The target was a YciI family protein from Bacteroidota.

Target sequence: MNEFVLIFRSNGDPHANPSSEQIQERMKWMNTVTAQNKLADSGKRLFGSHATLVESGKKVTAVDDLTTHSYVNGYIVVKTATIEEAIELAKTNPILEMGGSIEVRAVIPPVR

Starting minibinder sequence: SSEQESLILSVLEDLFPNNEEAREIIKKLFQGDLSEEEREALIERLMEIVGEYAEQSAESPEELAYDLVFGMALIWWFLPAPQ

This is the structural model for those sequences.
């Protein structure tokens, strides 16, 4: 089994609350992944607002620009045999039907 | 919202049957009007309940892992955010 980070991005108003139906679909997805023993780390839910970018030269910029309406709102870590399996899990996530996206990245394991 | 609260309580009952303390904590978190300290204490207690239940009731390593991981996912992803 290998670990893959799923980074969730949403669009729209970061202050809007999801509907009960959306929460139910997200919870069902999480339960399914966990019941299959594929959730390695439940991750963190992140505020979609008040992001700050620190760049080379120690430049600090507030990333509170809602014109793009796209923001990171959390991550989890899944465990699957391959990245293709992790991508297939991500394809079933209900955030995609809301216009969101999921970035899938392999975790570099420690080497001896 | 009361629909979100009812959903979480239903899932909690499936995961931790007959745990009145956990149910009361969920209700308090959805009521709001908590200080940061009060909320942190309730969340910490709920995490302890998840751990205690999983260790006392799980009949396999797989069940133990499920109870702990999904219990933490409920806490981190589906409870009300701080006010």

All structures and binding effects described here are computed estimates that only experiments could confirm.

## Mutant 1: V69→L and F70→M

Two neighbours in the binder's fourth helix were swapped. V69 had rested against target T34 and L39, and F70 against target M30, N31 and T34. The predicted effect of the pair was much stronger binding, and this mutant became the parent, the design on which further swaps were made.

L69 kept valine's contacts, reached target D41 and formed a backbone hydrogen bond to target S42. M70 touched the same residues as phenylalanine had. Leucine's extra reach may have filled the site better, although flexible methionine could also have contributed.

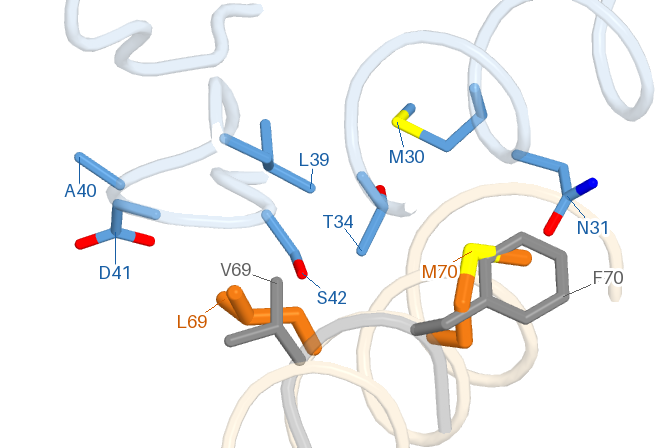
V69→L and F70→M, with old side chains in gray, new ones in orange, and target residues including M30, T34, L39 and D41 in blue. Dashes in these pictures mark polar contacts in a single prediction; a bond that most other predictions lack is treated as absent in the text.

## Mutant 2: L69→P and L79→K

Both binder leucines made backbone hydrogen bonds, L69 to target S42 and L79, in the terminal loop, to target R45. L69 also lay against target T34, L39 and D41. These swaps were expected to make binding far weaker, and the parent was kept.

No reliable model of the complex emerged. Proline lacks an amide hydrogen and may have distorted the fourth helix, while lysine brought a positive charge near target R45.

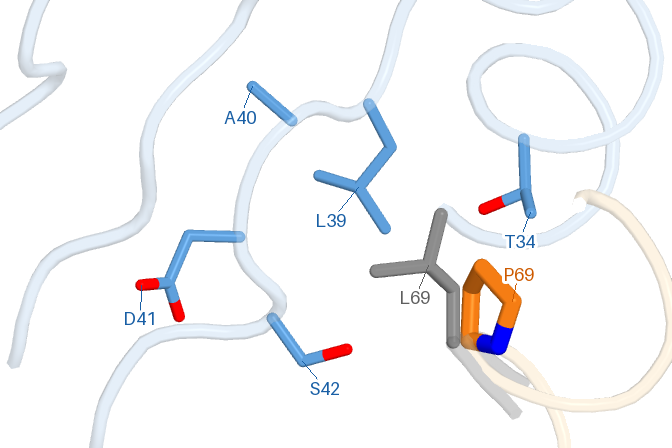
L69→P laid onto the parent's pose, beside target T34, L39, D41 and S42.

## Mutant 3: E3→K and F78→Y

E3, in the binder's first helix, had touched target S20, while F78, in the fourth, leaned on target R26 and M27. Once these swaps were introduced, the predicted interaction weakened sharply, and neither was retained.

The binder could not be placed with confidence, so its new contacts were unknown. Tyrosine's hydroxyl may have been awkward in a site suited to a plain ring, but the charge reversal could equally have been responsible.

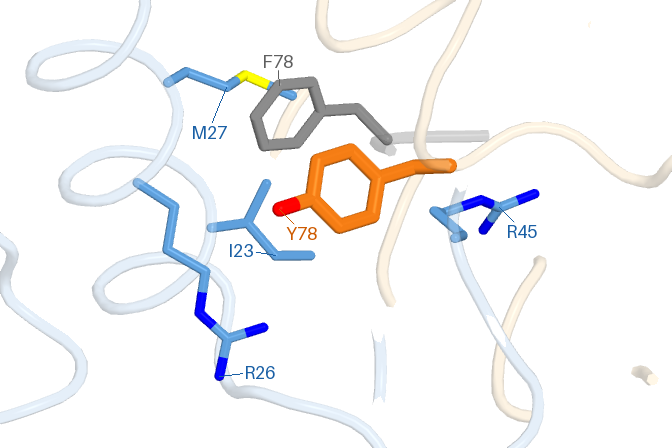
F78→Y beside target I23, R26, M27 and R45.

## Mutant 4: Q4→I and A73→Q

Binder Q4 had hydrogen-bonded to the backbone of target P18 and touched target I23. Binder A73 sat against target M30. In silico, the swaps lowered predicted affinity greatly, and the parent stood.

I4 touched target S20 and I23, but its hydrocarbon side chain could not supply the hydrogen bond. Q73 still met target M30, yet binder M70 lost that contact, and the bonds from binder Y66 and L69 to target N31 and S42 disappeared. The longer side chain at position 73 may have nudged the fourth helix out of place.

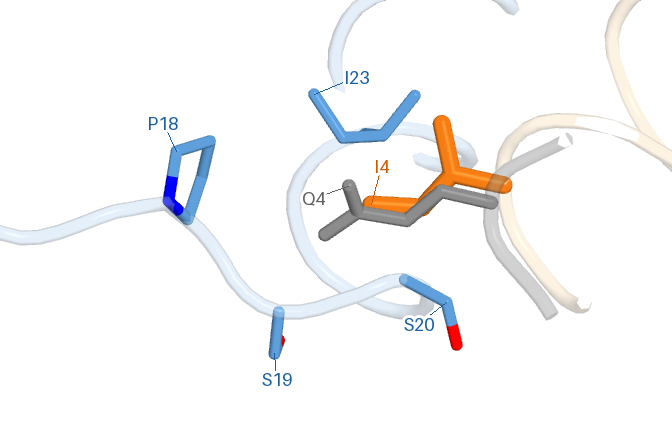
Q4→I with target P18, S19, S20 and I23.

## Mutant 5: L69→H and F78→W

Binder L69 had covered target T34, L39 and D41, and binder F78 had met target R26 and M27. The computed effect of histidine and tryptophan at these positions was much weaker binding, so both were dropped.

The modelled arrangement was too uncertain to interpret. A polar ring may have been a poor substitute for leucine, or the larger indole may have crowded phenylalanine's site.

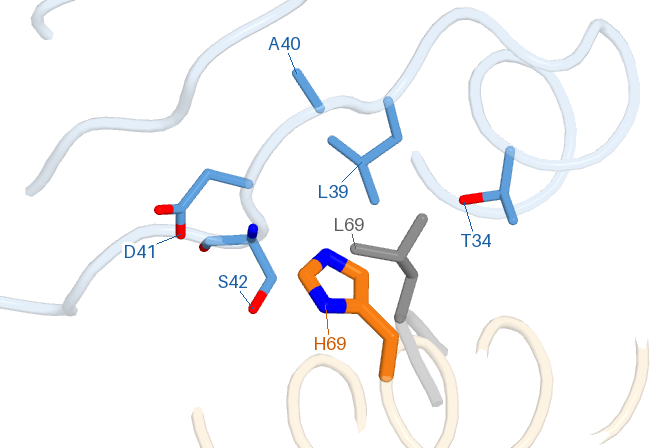
L69→H near target T34, L39, D41 and S42.

## Mutant 6: Y66→R and A81→E

Y66, in the binder's fourth helix, had hydrogen-bonded to target N31 and lain across target T34 and A35. A81, in the binder's tail, only grazed target R45. Far weaker binding was expected from this pair, and the parent remained.

No dependable bound structure was obtained. Arginine can donate hydrogen bonds but may not have replaced the packing of tyrosine's ring. Any part played by glutamate could not be separated out.

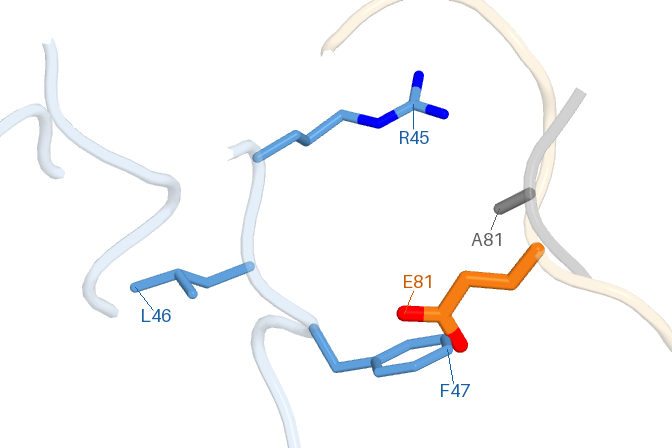
A81→E superimposed on the parent's pose, with target R45, L46 and F47.

## Mutant 7: E3→I and L69→E

One swap removed a charge from binder position 3, beside target S20. The other added one at position 69, where leucine met target T34, L39 and D41. Once both were introduced, the computed interaction weakened greatly, and they were discarded.

I3 still touched target S20. E69 kept only target L39 and lost its backbone bond to target S42. A carboxylate probably suited this partly nonpolar patch poorly, especially with the target's acidic D41 nearby.

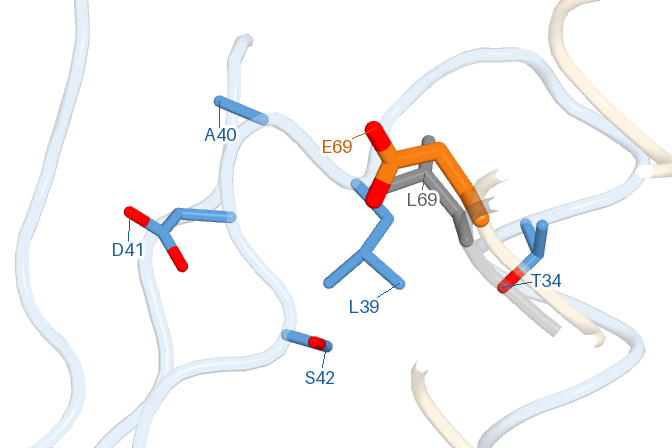
L69→E among target T34, L39, A40, D41 and S42.

## Mutant 8: L7→V and W76→Y

Both swaps shrank a binder side chain. L7, in the first helix, had spanned target I23, Q24 and M27, and W76, in the fourth, had rested on target K44. In silico, the pair raised predicted affinity, and this mutant became the parent.

V7 retained only target Q24, while Y76 stayed on target K44. Binder E3, I8 and W77 lost contact with target S20, M27 and M30, respectively. These thinner contacts did not explain the gain, and neither swap could be credited alone.

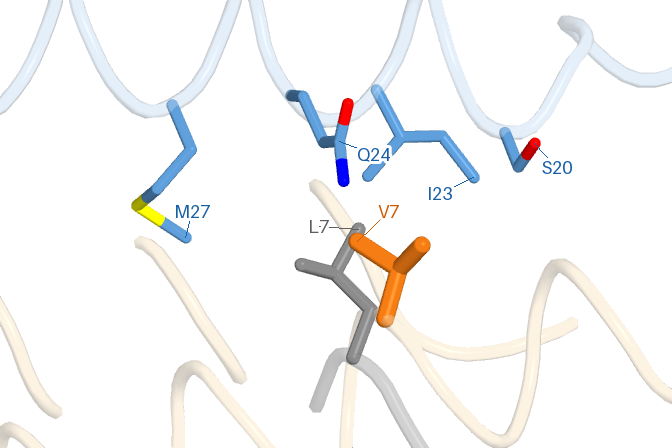
L7→V beside target S20, I23, Q24 and M27.

## Mutant 9: V11→I and Y76→N

V11, in the binder's first helix, had touched target M27, and the recently acquired Y76 lay on target K44. The predicted effect of swapping them was stronger binding, and both changes were carried forward in a new parent.

I11 stayed on target M27. N76 traded ring packing for hydrogen bonds to target S42 and the backbone of target G43. Binder E3, I8 and M70 gained contacts with target S20, I23 and M27, respectively, although binder L69 lost its backbone bond. A short amide plausibly matched this polar stretch of target strand better than a ring, and isoleucine's added bulk may also have helped.

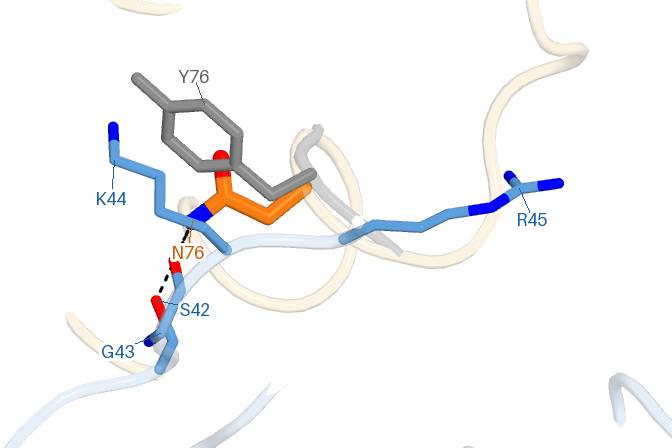
Y76→N alongside target S42, G43, K44 and R45.

## Mutant 10: E3→N and L69→Y

In the new parent, E3 touched target S20, and L69 lay on target T34, L39 and D41. These swaps were expected to make binding weaker, and they were not kept.

N3 scarcely reached target S20. Y69 exchanged target D41 for A40, hydrogen-bonded to that residue's backbone and restored the bond to target S42. Binder N76, however, lost its own bond to that serine. Accommodating the larger ring may have cost more than the new bonds returned.

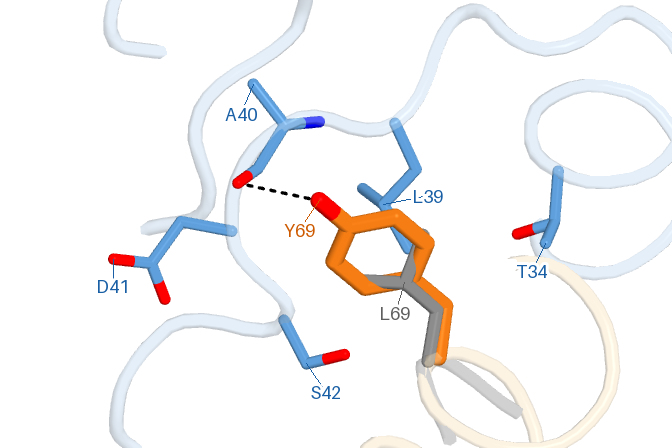
L69→Y with target T34, L39, A40, D41 and S42.

## Mutant 11: E36→D and A81→P

E36, in the binder's third helix, had no lasting contact with the target, and binder A81 only brushed target N17 and R45. Once the swaps were introduced, the predicted interaction persisted almost unaltered, and the parent was retained.

D36 likewise made no steady contact, while P81 skimmed target N17 and F47. Binder L74 gained target M27 as binder E3 and I8 lost their contacts. Both swapped positions seemed too peripheral for these changes to matter much.

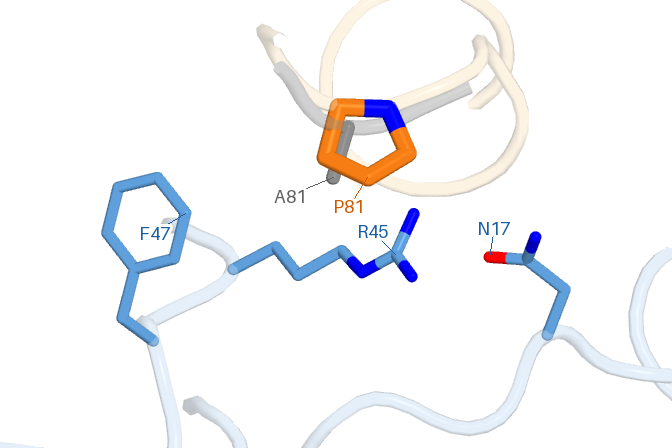
A81→P near target N17, R45 and F47.

## Mutant 12: I8→V and A81→P

Proline again replaced the lightly engaged binder A81, this time with a shortening of binder I8, which had rested on target I23. In silico, predicted affinity was essentially unchanged, and neither swap was adopted.

V8 still reached target I23, and P81 made only glancing contact with target N17, R45 and F47. The extra carbon of isoleucine appeared dispensable here.

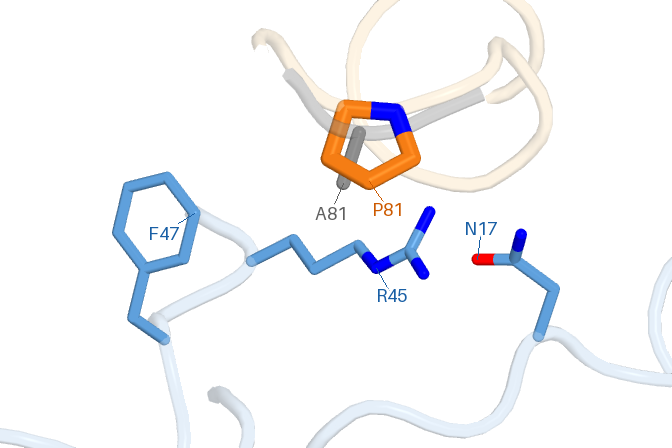
A81→P in this mutant, with target N17, R45 and F47.

## Mutant 13: W77→M and A81→W

Binder W77 had nestled among target F8, K44, R45 and N73 through I76. It hydrogen-bonded to the backbone of target S42 and, through its own backbone, to target R45. Binder A81 hardly met the target. The modelled effect of the swaps was weaker binding, and the parent stood.

M77 kept only target K44 and R45, including the backbone bond, and binder N76 lost its bond to target S42. W81 spread over target H15 through N17 and R45 through F47, adding hydrogen bonds. This broad new patch apparently could not repay the loss of the indole at position 77.

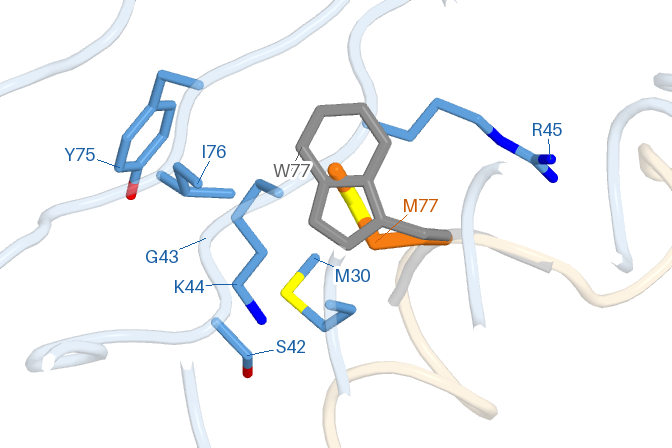
W77→M among target S42, K44, R45, Y75 and I76.

## Mutant 14: E3→Y and V7→I

Both swaps enlarged side chains in the binder's first helix, where E3 touched target S20 and V7 now met target S20, I23 and Q24. The pair was expected to make binding weaker and was set aside.

The new residues kept the same partners, but binder I8 lost target I23, and binder M70 lost target M27. Added bulk may have propped the binder away from the target helix.

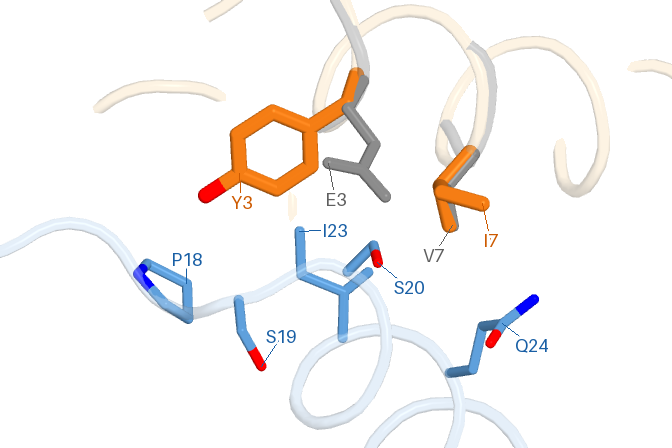
V7→I and E3→Y beside target S20, I23 and Q24.

## Mutant 15: E3→Y and Q83→F

Tyrosine again replaced binder E3 beside target S20, while phenylalanine replaced the binder's terminal Q83, which had no stable target contact. Once these were introduced, the modelled interaction weakened severely, and the parent was kept.

The binder's position was uncertain, leaving no contacts to explain the loss. The result could not be assigned to either aromatic residue alone.

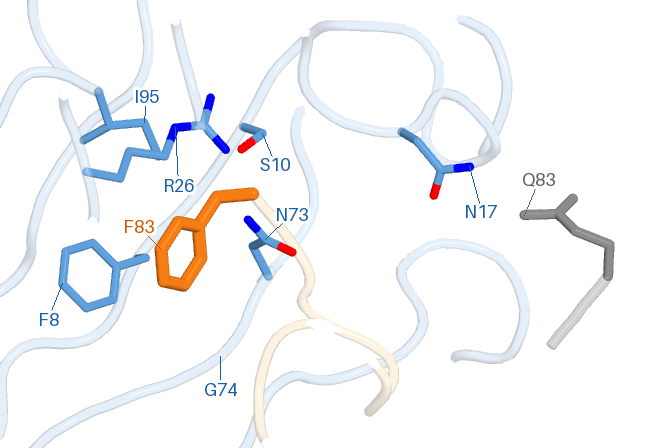
Q83→F laid onto the parent's pose, with target residues including F8, N17, R26 and N73.

## Mutant 16: Q4→S and L79→S

Binder Q4 had bonded to the backbone of target P18 and touched target I23, and the backbone of binder L79 had bonded to target R45. In silico, the two serines lowered predicted affinity greatly, and neither was retained.

No trustworthy pose was found. Serine was perhaps too short to reproduce glutamine's bond. At position 79 it could in principle keep the backbone bond, though leucine may have helped to shape the loop.

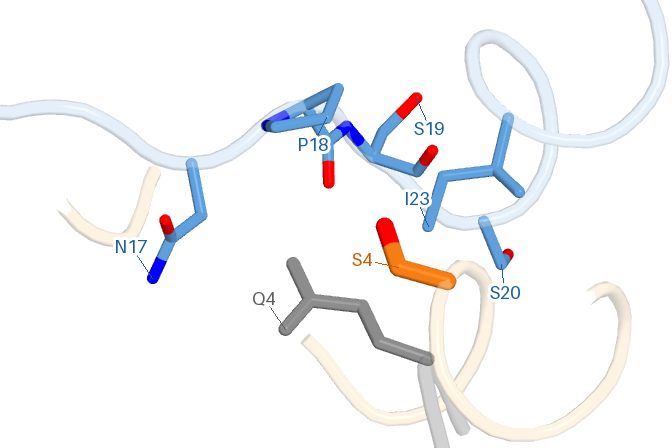
Q4→S superimposed on the parent's pose, near target P18, S20 and I23.

## Mutant 17: E3→H and L15→M

In the binder's first helix, E3 had rested on target S20, while L15 only just reached target M27. The predicted effect of these swaps was much weaker binding, and the parent remained.

H3 still met target S20, but M15 had no consistent target partner. Binder I8, L69 and M70 lost target I23, T34 and M27, respectively. Losses across both contacting helices suggested a shift in how the binder sat.

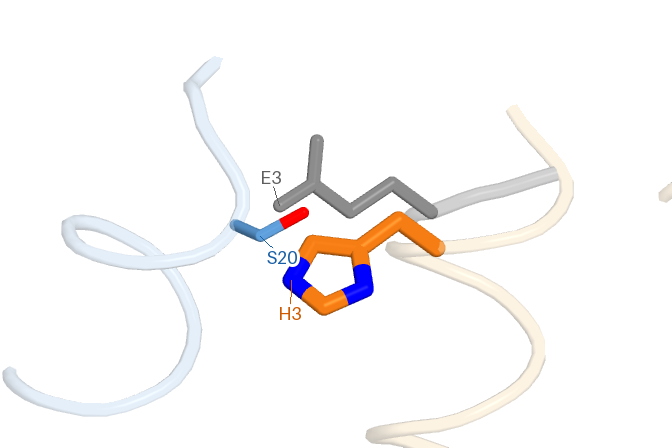
E3→H next to target S20.

## Mutant 18: L15→V and W77→V

Valine replaced both binder L15, at the fringe of target M27, and binder W77, which had fitted against target F8, K44, R45 and N73 through I76. Far weaker binding was expected, and the swaps were rejected.

The complex could not be modelled reliably. Valine offers neither the indole's broad surface nor its hydrogen-bond donor, a plausible cause given the result with M77. Its branching may also have destabilized either helix.

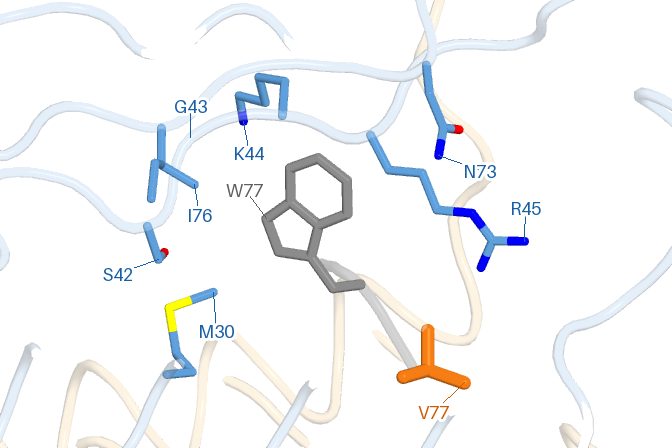
W77→V laid onto the parent's pose, among target S42, K44, R45, N73 and I76.

## The resulting design

Mutant 9 was the best design overall, with far stronger predicted binding than the start. It carried L7→V, V11→I, V69→L, F70→M and W76→N, the last by way of tyrosine.

Final sequence: SSEQESVILSILEDLFPNNEEAREIIKKLFQGDLSEEEREALIERLMEIVGEYAEQSAESPEELAYDLLMGMALINWFLPAPQ

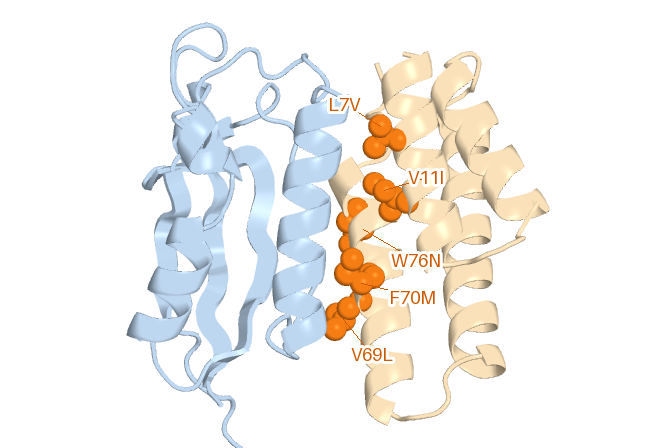
The whole final complex, with the target in pale blue, the binder in pale orange and side chains that differ from the start as orange spheres.

## What the target favored

Because swaps came in pairs, individual preferences remained inferences. The predictions favored an interface carried by the binder's fourth helix, with tryptophan at position 77 against the target's strands and a short amide at 76 bonding to target S42 and G43. They favored leucine at 69 and methionine at 70 for packing around target T34, a small residue at 73 against target M30, tyrosine at 66 for its bond to target N31, and phenylalanine at 78.

In the binder's first helix, the predictions favored glutamine at 4 to reach the target backbone, with compact aliphatic residues at 7, 8 and 11 along target I23, Q24 and M27. Keeping binder E3 was also favored, since every mutant that replaced it fared worse, although its modest contact did not explain why. In the tail, binder L79 and P82 held target R45 and F47, and position 81 tolerated proline.

The predictions argued against shrinking binder W77, placing proline, charged or aromatic residues at 69, enlarging 73 or 78, and giving up central contacts to gain new ones at the edge.